# An antibody Fv against transcription factor E

The starting design is an antibody Fv that sits across the strands and neighbouring loops of its target, the HTH TFE/IIEalpha-type domain of Staphylothermus marinus transcription factor E. All structures and outcomes here are computed predictions, not laboratory measurements.

Target: MYGEKAKKVLLHIIRSGGIVAEETLGKDIGMKSNEARKILQQLADEAILRYKTGRVGDKTLHLWILNIDQIE

Starting design: VH: QVQLVQSGAEVKKPGASVKVSCKGSGYTFTDYAIHWVRQAPGQRLEWIGEIDGYYGIRKYNQKFKGRVTLTVDISASTAYMELSSLRSEDTAVYYCAREAYSENAFYFDIWGQGTLVTVSS VL: DVVMTQSPLSLPVTPGEPASISCRSSQSLNRGLRYTPLNWYLQKPGQSPQLLIYGVSNRASGVPDRFSGSGSGTDFTLKISRVEAEDVGVYYCMQDLTPPLTFGQGTKVEIK

This is the structural model for those sequences.
Amino acid sequence: MYGEKAKKVLLHIIRSGGIVAEETLGKDIGMKSNEARKILQQLADEAILRYKTGRVGDKTLHLWILNIDQIE
Amino acid sequence: QVQLVQSGAEVKKPGASVKVSCKGSGYTFTDYAIHWVRQAPGQRLEWIGEIDGYYGIRKYNQKFKGRVTLTVDISASTAYMELSSLRSEDTAVYYCAREAYSENAFYFDIWGQGTLVTVSS
Amino acid sequence: DVVMTQSPLSLPVTPGEPASISCRSSQSLNRGLRYTPLNWYLQKPGQSPQLLIYGVSNRASGVPDRFSGSGSGTDFTLKISRVEAEDVGVYYCMQDLTPPLTFGQGTKVEIK
Repeated sequence: MYGEKAKKVLLHIIRSGGIVAEETLGKDIGMKSNEARKILQQLADEAILRYKTGRVGDKTLHLWILNIDQIE
Repeated sequence: QVQLVQSGAEVKKPGASVKVSCKGSGYTFTDYAIHWVRQAPGQRLEWIGEIDGYYGIRKYNQKFKGRVTLTVDISASTAYMELSSLRSEDTAVYYCAREAYSENAFYFDIWGQGTLVTVSS
Repeated sequence: DVVMTQSPLSLPVTPGEPASISCRSSQSLNRGLRYTPLNWYLQKPGQSPQLLIYGVSNRASGVPDRFSGSGSGTDFTLKISRVEAEDVGVYYCMQDLTPPLTFGQGTKVEIK
């Protein structure tokens, strides 16, 4: 079972339509950015999340996406 | 101009390995993931895997089960796909493709020219 | 794996007439994501694939408006309102809901 913080992150991603930007996640759920990043990487290591890079205008976003097969 | 340029055609014997390169130019290489896709003669496109240049996160199609290694050389803006233990059914054109993002969707916006790998005895 | 099935596999058309290509997925692509990860690619003879439509219905840059995409769930359609000679090639749908990414068999459009 995942810790309470990992559950908080995962629930937020689900409620956000399955995709979040690393750059805003910590602020959105009241978590430090480095802590959120570690949890995202842990969830991706377990194939619960997928990682993608997205370019929007002049900014690069680090996007984390639900891996639907792994959570249903 | 944005482009992906792949290394030239290869002829290999069964059991050998091949390493295909894919050089990106005209854009910031680490802002986009590179995907690898192959097409055997007369067959559909088949996804091999992906790698990003920022975190180095790799994902492989399990069909290839440890025979594929994806790497990047950021300083050269080049991605590599190495396929080992080649079999005749690995004969295909191998493509690299850049993954882009827009409108909450991901897609392959730029493709390399393809690299024919022929595996024959 | 999500299986993508296209119909028809061969589509001879007369120039100026419409064409319609069906793509079905073995699972709904409207699951848990705020977008639908279904794209269309065209491979013209002797060329690499090129993007036509992303996210079901968004035309890629430079793609003429005679191309349109639609659908939801497991059932998707690419339409060409008036086929031109430059439209010949093999059309592929692709899903990016979950790895491995998978393509349909392809639909070969050719002038009869």

Numbering is sequential along each chain. Antibody residues are marked heavy or light, and unmarked residues are the target's.

The heavy chain covers Y51, R55 and W64, while the light chain reaches G17, I19 and I68. Between them, heavy E99 and light D96 form salt bridges with K52. Each mutant is built on, and compared with, the best design so far: the baseline.

## Around Y51, K52 and I68

What comes of heavy D to L at position 52, beside Y51, with light L to Y at position 97, against R50 and I68? Predicted binding is about the same. Leucine adds contact with T53, while tyrosine keeps the R50 hydrogen bond, probably because that bond uses its backbone.

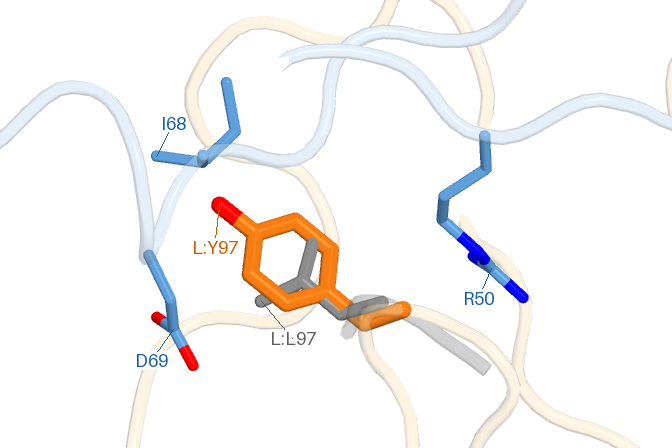
Light L to Y at position 97, with the old side chain gray, the new orange, and target R50, I68 and D69 blue. Dashes in these pictures mark polar contacts in a single prediction; the description keeps to bonds found in a majority of the models.

Heavy F106 touches I19, K52, L63 and I65, while light T98 hydrogen-bonds to N67 and touches D69. What about heavy F to W at position 106 with light T to I at position 98? Predicted binding hardly moves. Tryptophan adds a hydrogen bond to the T53 backbone and isoleucine loses the one to N67, so the effects may cancel.

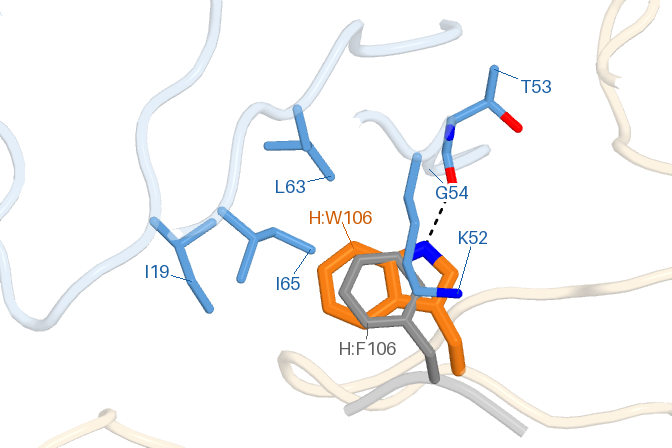
Heavy F to W at position 106, with target I19, K52, T53, L63 and I65.

Heavy S102 has no steady contact, and light L33 nestles against G18, I65 and I68. How does heavy S to G at position 102 fare with light L to S at position 33? Predicted binding is far weaker. Neither new residue holds the target. Lost hydrophobic contact is a likely cause, though glycine may also loosen the heavy loop.

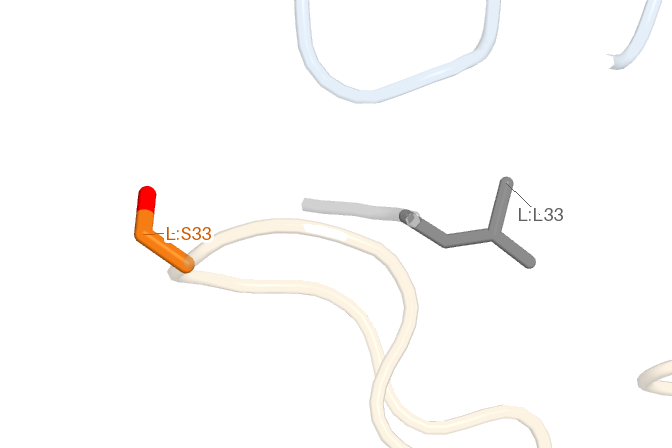
Light L to S at position 33, with the old binder overlaid on the new pose and no target residue close enough to draw.

Heavy Y32 leans on R55, and light G32 shares a backbone hydrogen bond with G18. What follows heavy Y to E and light G to S, each at position 32? The mutant has weaker predicted binding. Glutamate only grazes T53 and R55, and serine lacks the G18 bond. Either loss could matter.

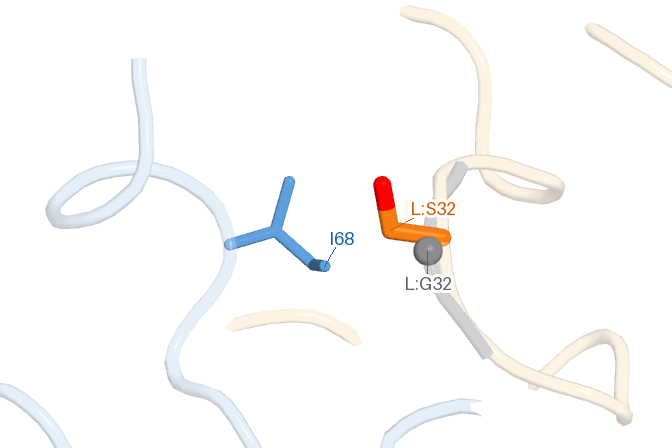
Light G to S at position 32, with target I68.

What of heavy E to Y at position 99, a salt-bridge partner of K52, with light T to H at position 98, beside N67 and D69? Predicted binding is much weaker. The antibody cannot be placed reliably, so blaming the missing charge or the added bulk remains a guess.

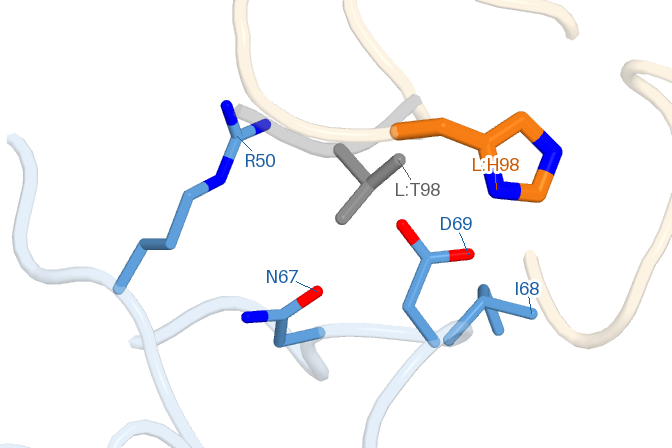
Light T to H at position 98, with target R50, N67, I68 and D69.

## The W64 patch and the G17 loop

Heavy I57 rests on Y51 and W64, while light R34 hydrogen-bonds to the backbones of S16, G17 and I19. What happens with heavy I to M at position 57 and light R to K at position 34? Predicted binding is slightly stronger, and both mutations enter the baseline. Methionine keeps both aromatic neighbours, lysine retains the G17 bond but not the others, and light Y35 now meets I19. These contacts do not clearly explain the gain.

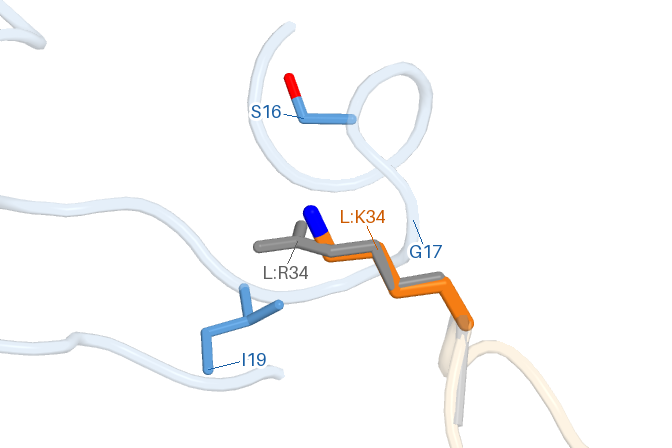
Light R to K at position 34, with target S16, G17 and I19.

Does it matter if heavy M to I at position 57 puts isoleucine back beside Y51 and W64? Predicted binding is essentially unchanged, so methionine stays. Isoleucine touches only Y51, suggesting that the W64 contact counts for little in this setting.

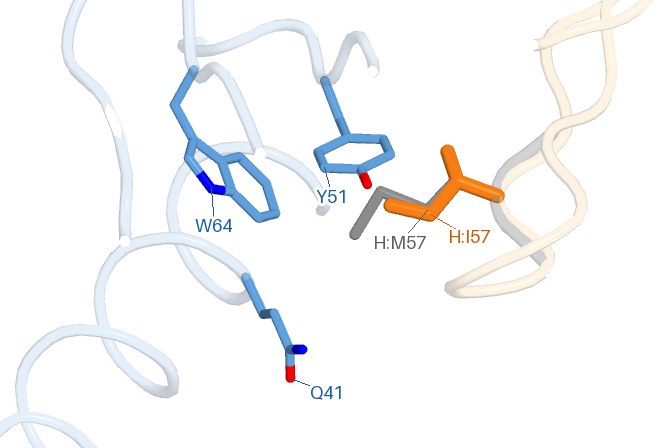
Heavy M to I at position 57, with target Q41, Y51 and W64.

Light G32 now just brushes the target around G18 and I68, while light K34 holds G17 and I19. What do light G to N at position 32 and K to R at position 34 bring? Predicted binding comes out weaker. Arginine regains its backbone bonds, but asparagine only skims the surface and light L33 loses I65. Perhaps this loop needs glycine's flexibility.

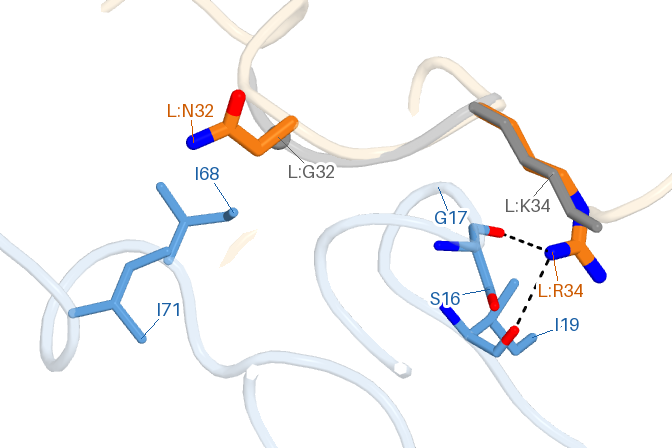
Light G to N at position 32 and K to R at position 34, with target S16, G17, I19, I68 and I71.

And if light K to R at position 34, against G17 and I19, comes with light T to V at position 98, against N67 and D69? Predicted binding stays level. Arginine bonds to the S16 and I19 backbones, while valine cannot bond to N67. Arginine thus seems tolerable, which casts suspicion on the previous mutant's asparagine.

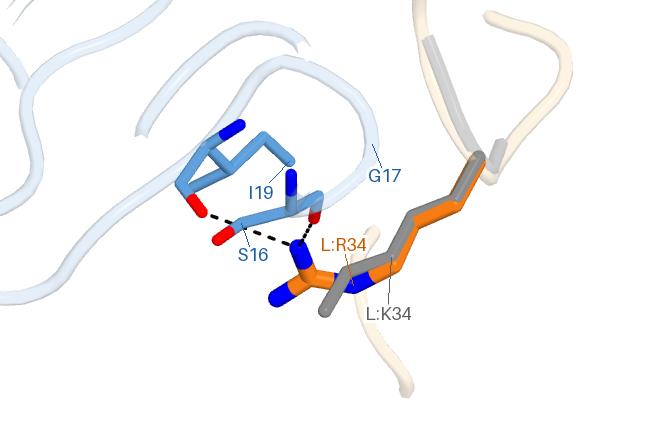
Light K to R at position 34, with target S16, G17 and I19.

## The strand from R50 to R55

Light T98 contacts N67 and D69, and light P99 lies against R50. What results from light T to I at position 98 with P to L at position 99? Predicted binding is far weaker. Isoleucine touches I68 and D69 and leucine still meets R50, but light R31 loses I68 and light L33 loses G18. Since this isoleucine is tolerated in another pairing, losing proline's rigidity is the likelier cause.

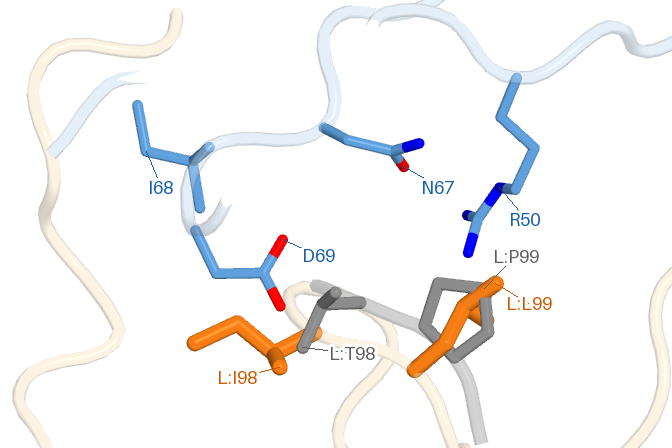
Light T to I at position 98 and P to L at position 99, with target R50, N67, I68 and D69.

Heavy D31 pairs with R55 and hydrogen-bonds to T60, while heavy E99 pairs with K52. How about heavy D to H at position 31 with E to D at position 99? Little changes in predicted binding. Histidine loses T60 but hydrogen-bonds to R55, and aspartate preserves the K52 salt bridge, which may be enough.

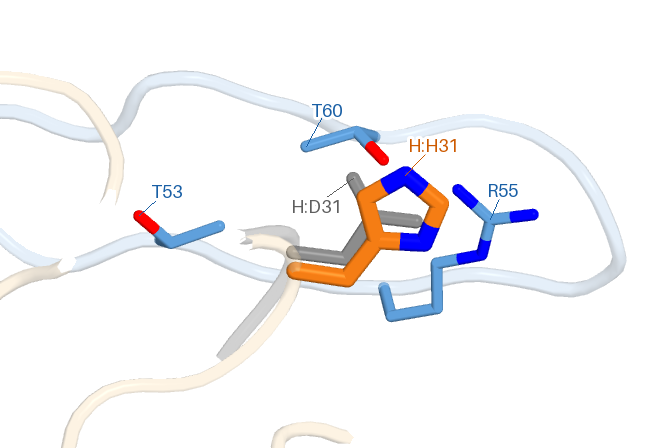
Heavy D to H at position 31, with target T53, R55 and T60.

What if heavy D to L at position 31, beside R55 and T60, accompanies light L to Q at position 97, beside R50 and I68? Much weaker binding is predicted. No reliable arrangement emerges to explain it, though a nonpolar group by R55 and a polar one by I68 are both plausible mismatches.

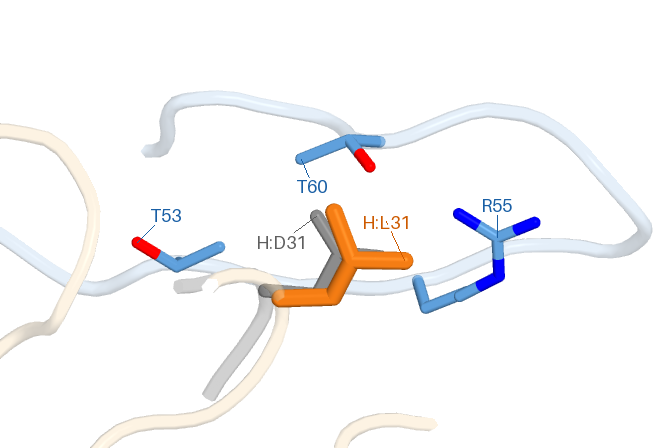
Heavy D to L at position 31, with target T53, R55 and T60.

## Across Y51, L63 and I65

Heavy D52 touches Y51, while heavy Y55 hydrogen-bonds to E22 and lies against R37, Y51 and W64. What is the effect of heavy D to F at position 52 with Y to R at position 55? Predicted binding is roughly unchanged. Phenylalanine spans Y51, K52 and T53. Arginine forms a salt bridge with E22 but approaches the positive R37, so gains and costs may balance.

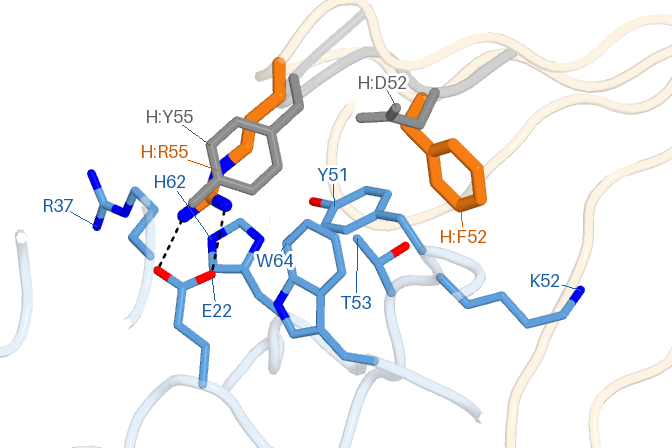
Heavy D to F at position 52 and Y to R at position 55, with target E22, R37, Y51, K52 and T53.

Heavy M57 touches Y51 and W64, and heavy Y101 covers G54, V56 and L63. Where do heavy M to V at position 57 and Y to A at position 101 lead? Predicted binding is slightly stronger, making this the baseline. Valine touches only Y51, and alanine meets K52. Heavy D31 gains backbone hydrogen bonds with T53 and G54, and heavy E103 reaches A21, perhaps because removing the ring lets the loops settle closer.

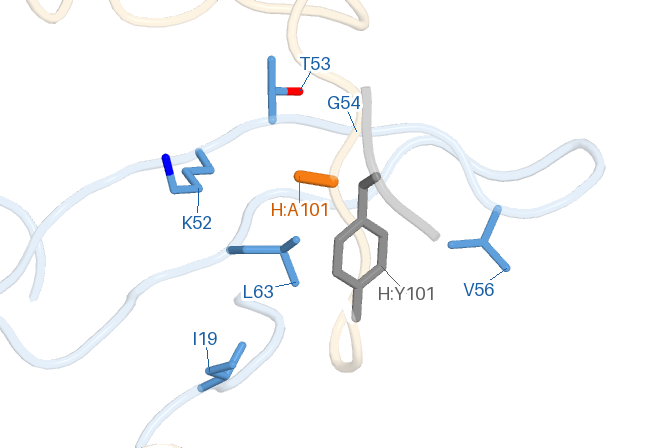
Heavy Y to A at position 101, with target K52, G54, V56 and L63.

What does light L to K at position 33 do, where leucine contacts G18, I65 and I68? It makes predicted binding weaker. Lysine finds no steady partner, and the antibody shifts. As with serine, the likely problem is a polar side chain facing a hydrophobic patch.

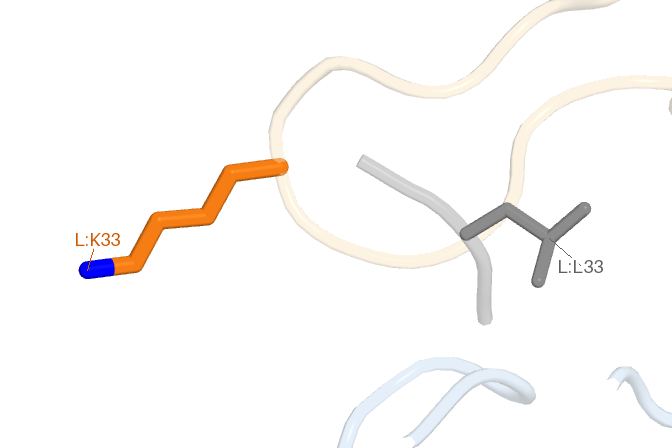
Light L to K at position 33, with the old binder overlaid on the new pose and no target residue within drawing range.

Heavy Y55 now hydrogen-bonds to both E22 and R37, and heavy A101 touches K52. What about heavy Y to R at position 55 with A to Y at position 101? Predicted binding is far weaker. Arginine again pairs with E22 close to R37. Tyrosine regains its former contacts, while heavy D31 loses its backbone bonds. Repulsion and bulk may both contribute, now without phenylalanine at heavy position 52 to compensate.

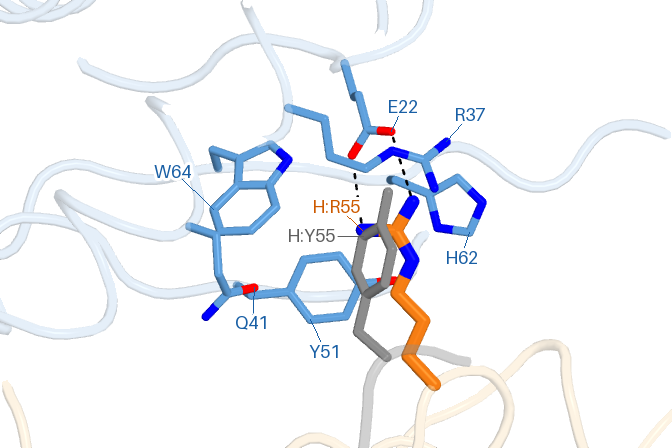
Heavy Y to R at position 55, with target E22, R37, Y51, H62 and W64.

How does heavy V to M at position 57 fare, where valine touches only Y51? Predicted binding is stronger, and the mutant becomes the baseline. Methionine reaches Q41 and W64 as well, suggesting that its longer, flexible side chain fills space that valine leaves open.

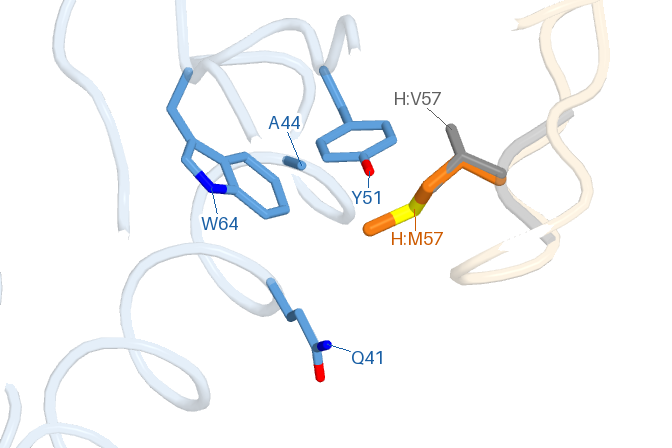
Heavy V to M at position 57, with target Q41, A44, Y51 and W64.

## The whole interface

The best design carries heavy I to M at position 57, heavy Y to A at position 101 and light R to K at position 34. Its predicted binding is far stronger than the starting design's, and its interface is modelled with confidence.

Final design: VH: QVQLVQSGAEVKKPGASVKVSCKGSGYTFTDYAIHWVRQAPGQRLEWIGEIDGYYGMRKYNQKFKGRVTLTVDISASTAYMELSSLRSEDTAVYYCAREAASENAFYFDIWGQGTLVTVSS VL: DVVMTQSPLSLPVTPGEPASISCRSSQSLNRGLKYTPLNWYLQKPGQSPQLLIYGVSNRASGVPDRFSGSGSGTDFTLKISRVEAEDVGVYYCMQDLTPPLTFGQGTKVEIK

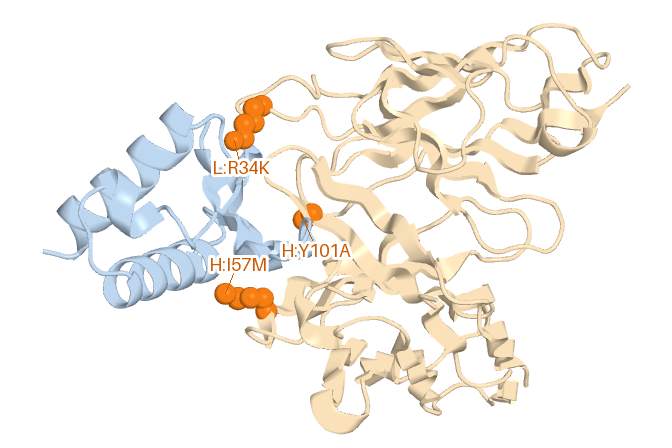
The final complex, with the target pale blue, the binder pale orange and side chains that differ from the start as orange spheres.

On the heavy chain, the predictions favor small alanine over tyrosine at position 101. At heavy position 57 they favor methionine over valine against Q41, Y51 and W64, although isoleucine matches it in one setting. Heavy Y55 suits the mixed charges of E22 and R37. The basic strand from R50 to R55 is held by acidic heavy D31, heavy E99 and light D96, with histidine and aspartate tolerated together at the two heavy positions.

On the light chain, they favor hydrophobic leucine at position 33 against I65 and I68, rather than a polar or charged residue. Paired mutations suggest, less firmly, keeping light G32, light K34 and light P99. They also argue against removing the acid at heavy position 99, or combining a nonpolar heavy position 31 with a polar light position 97.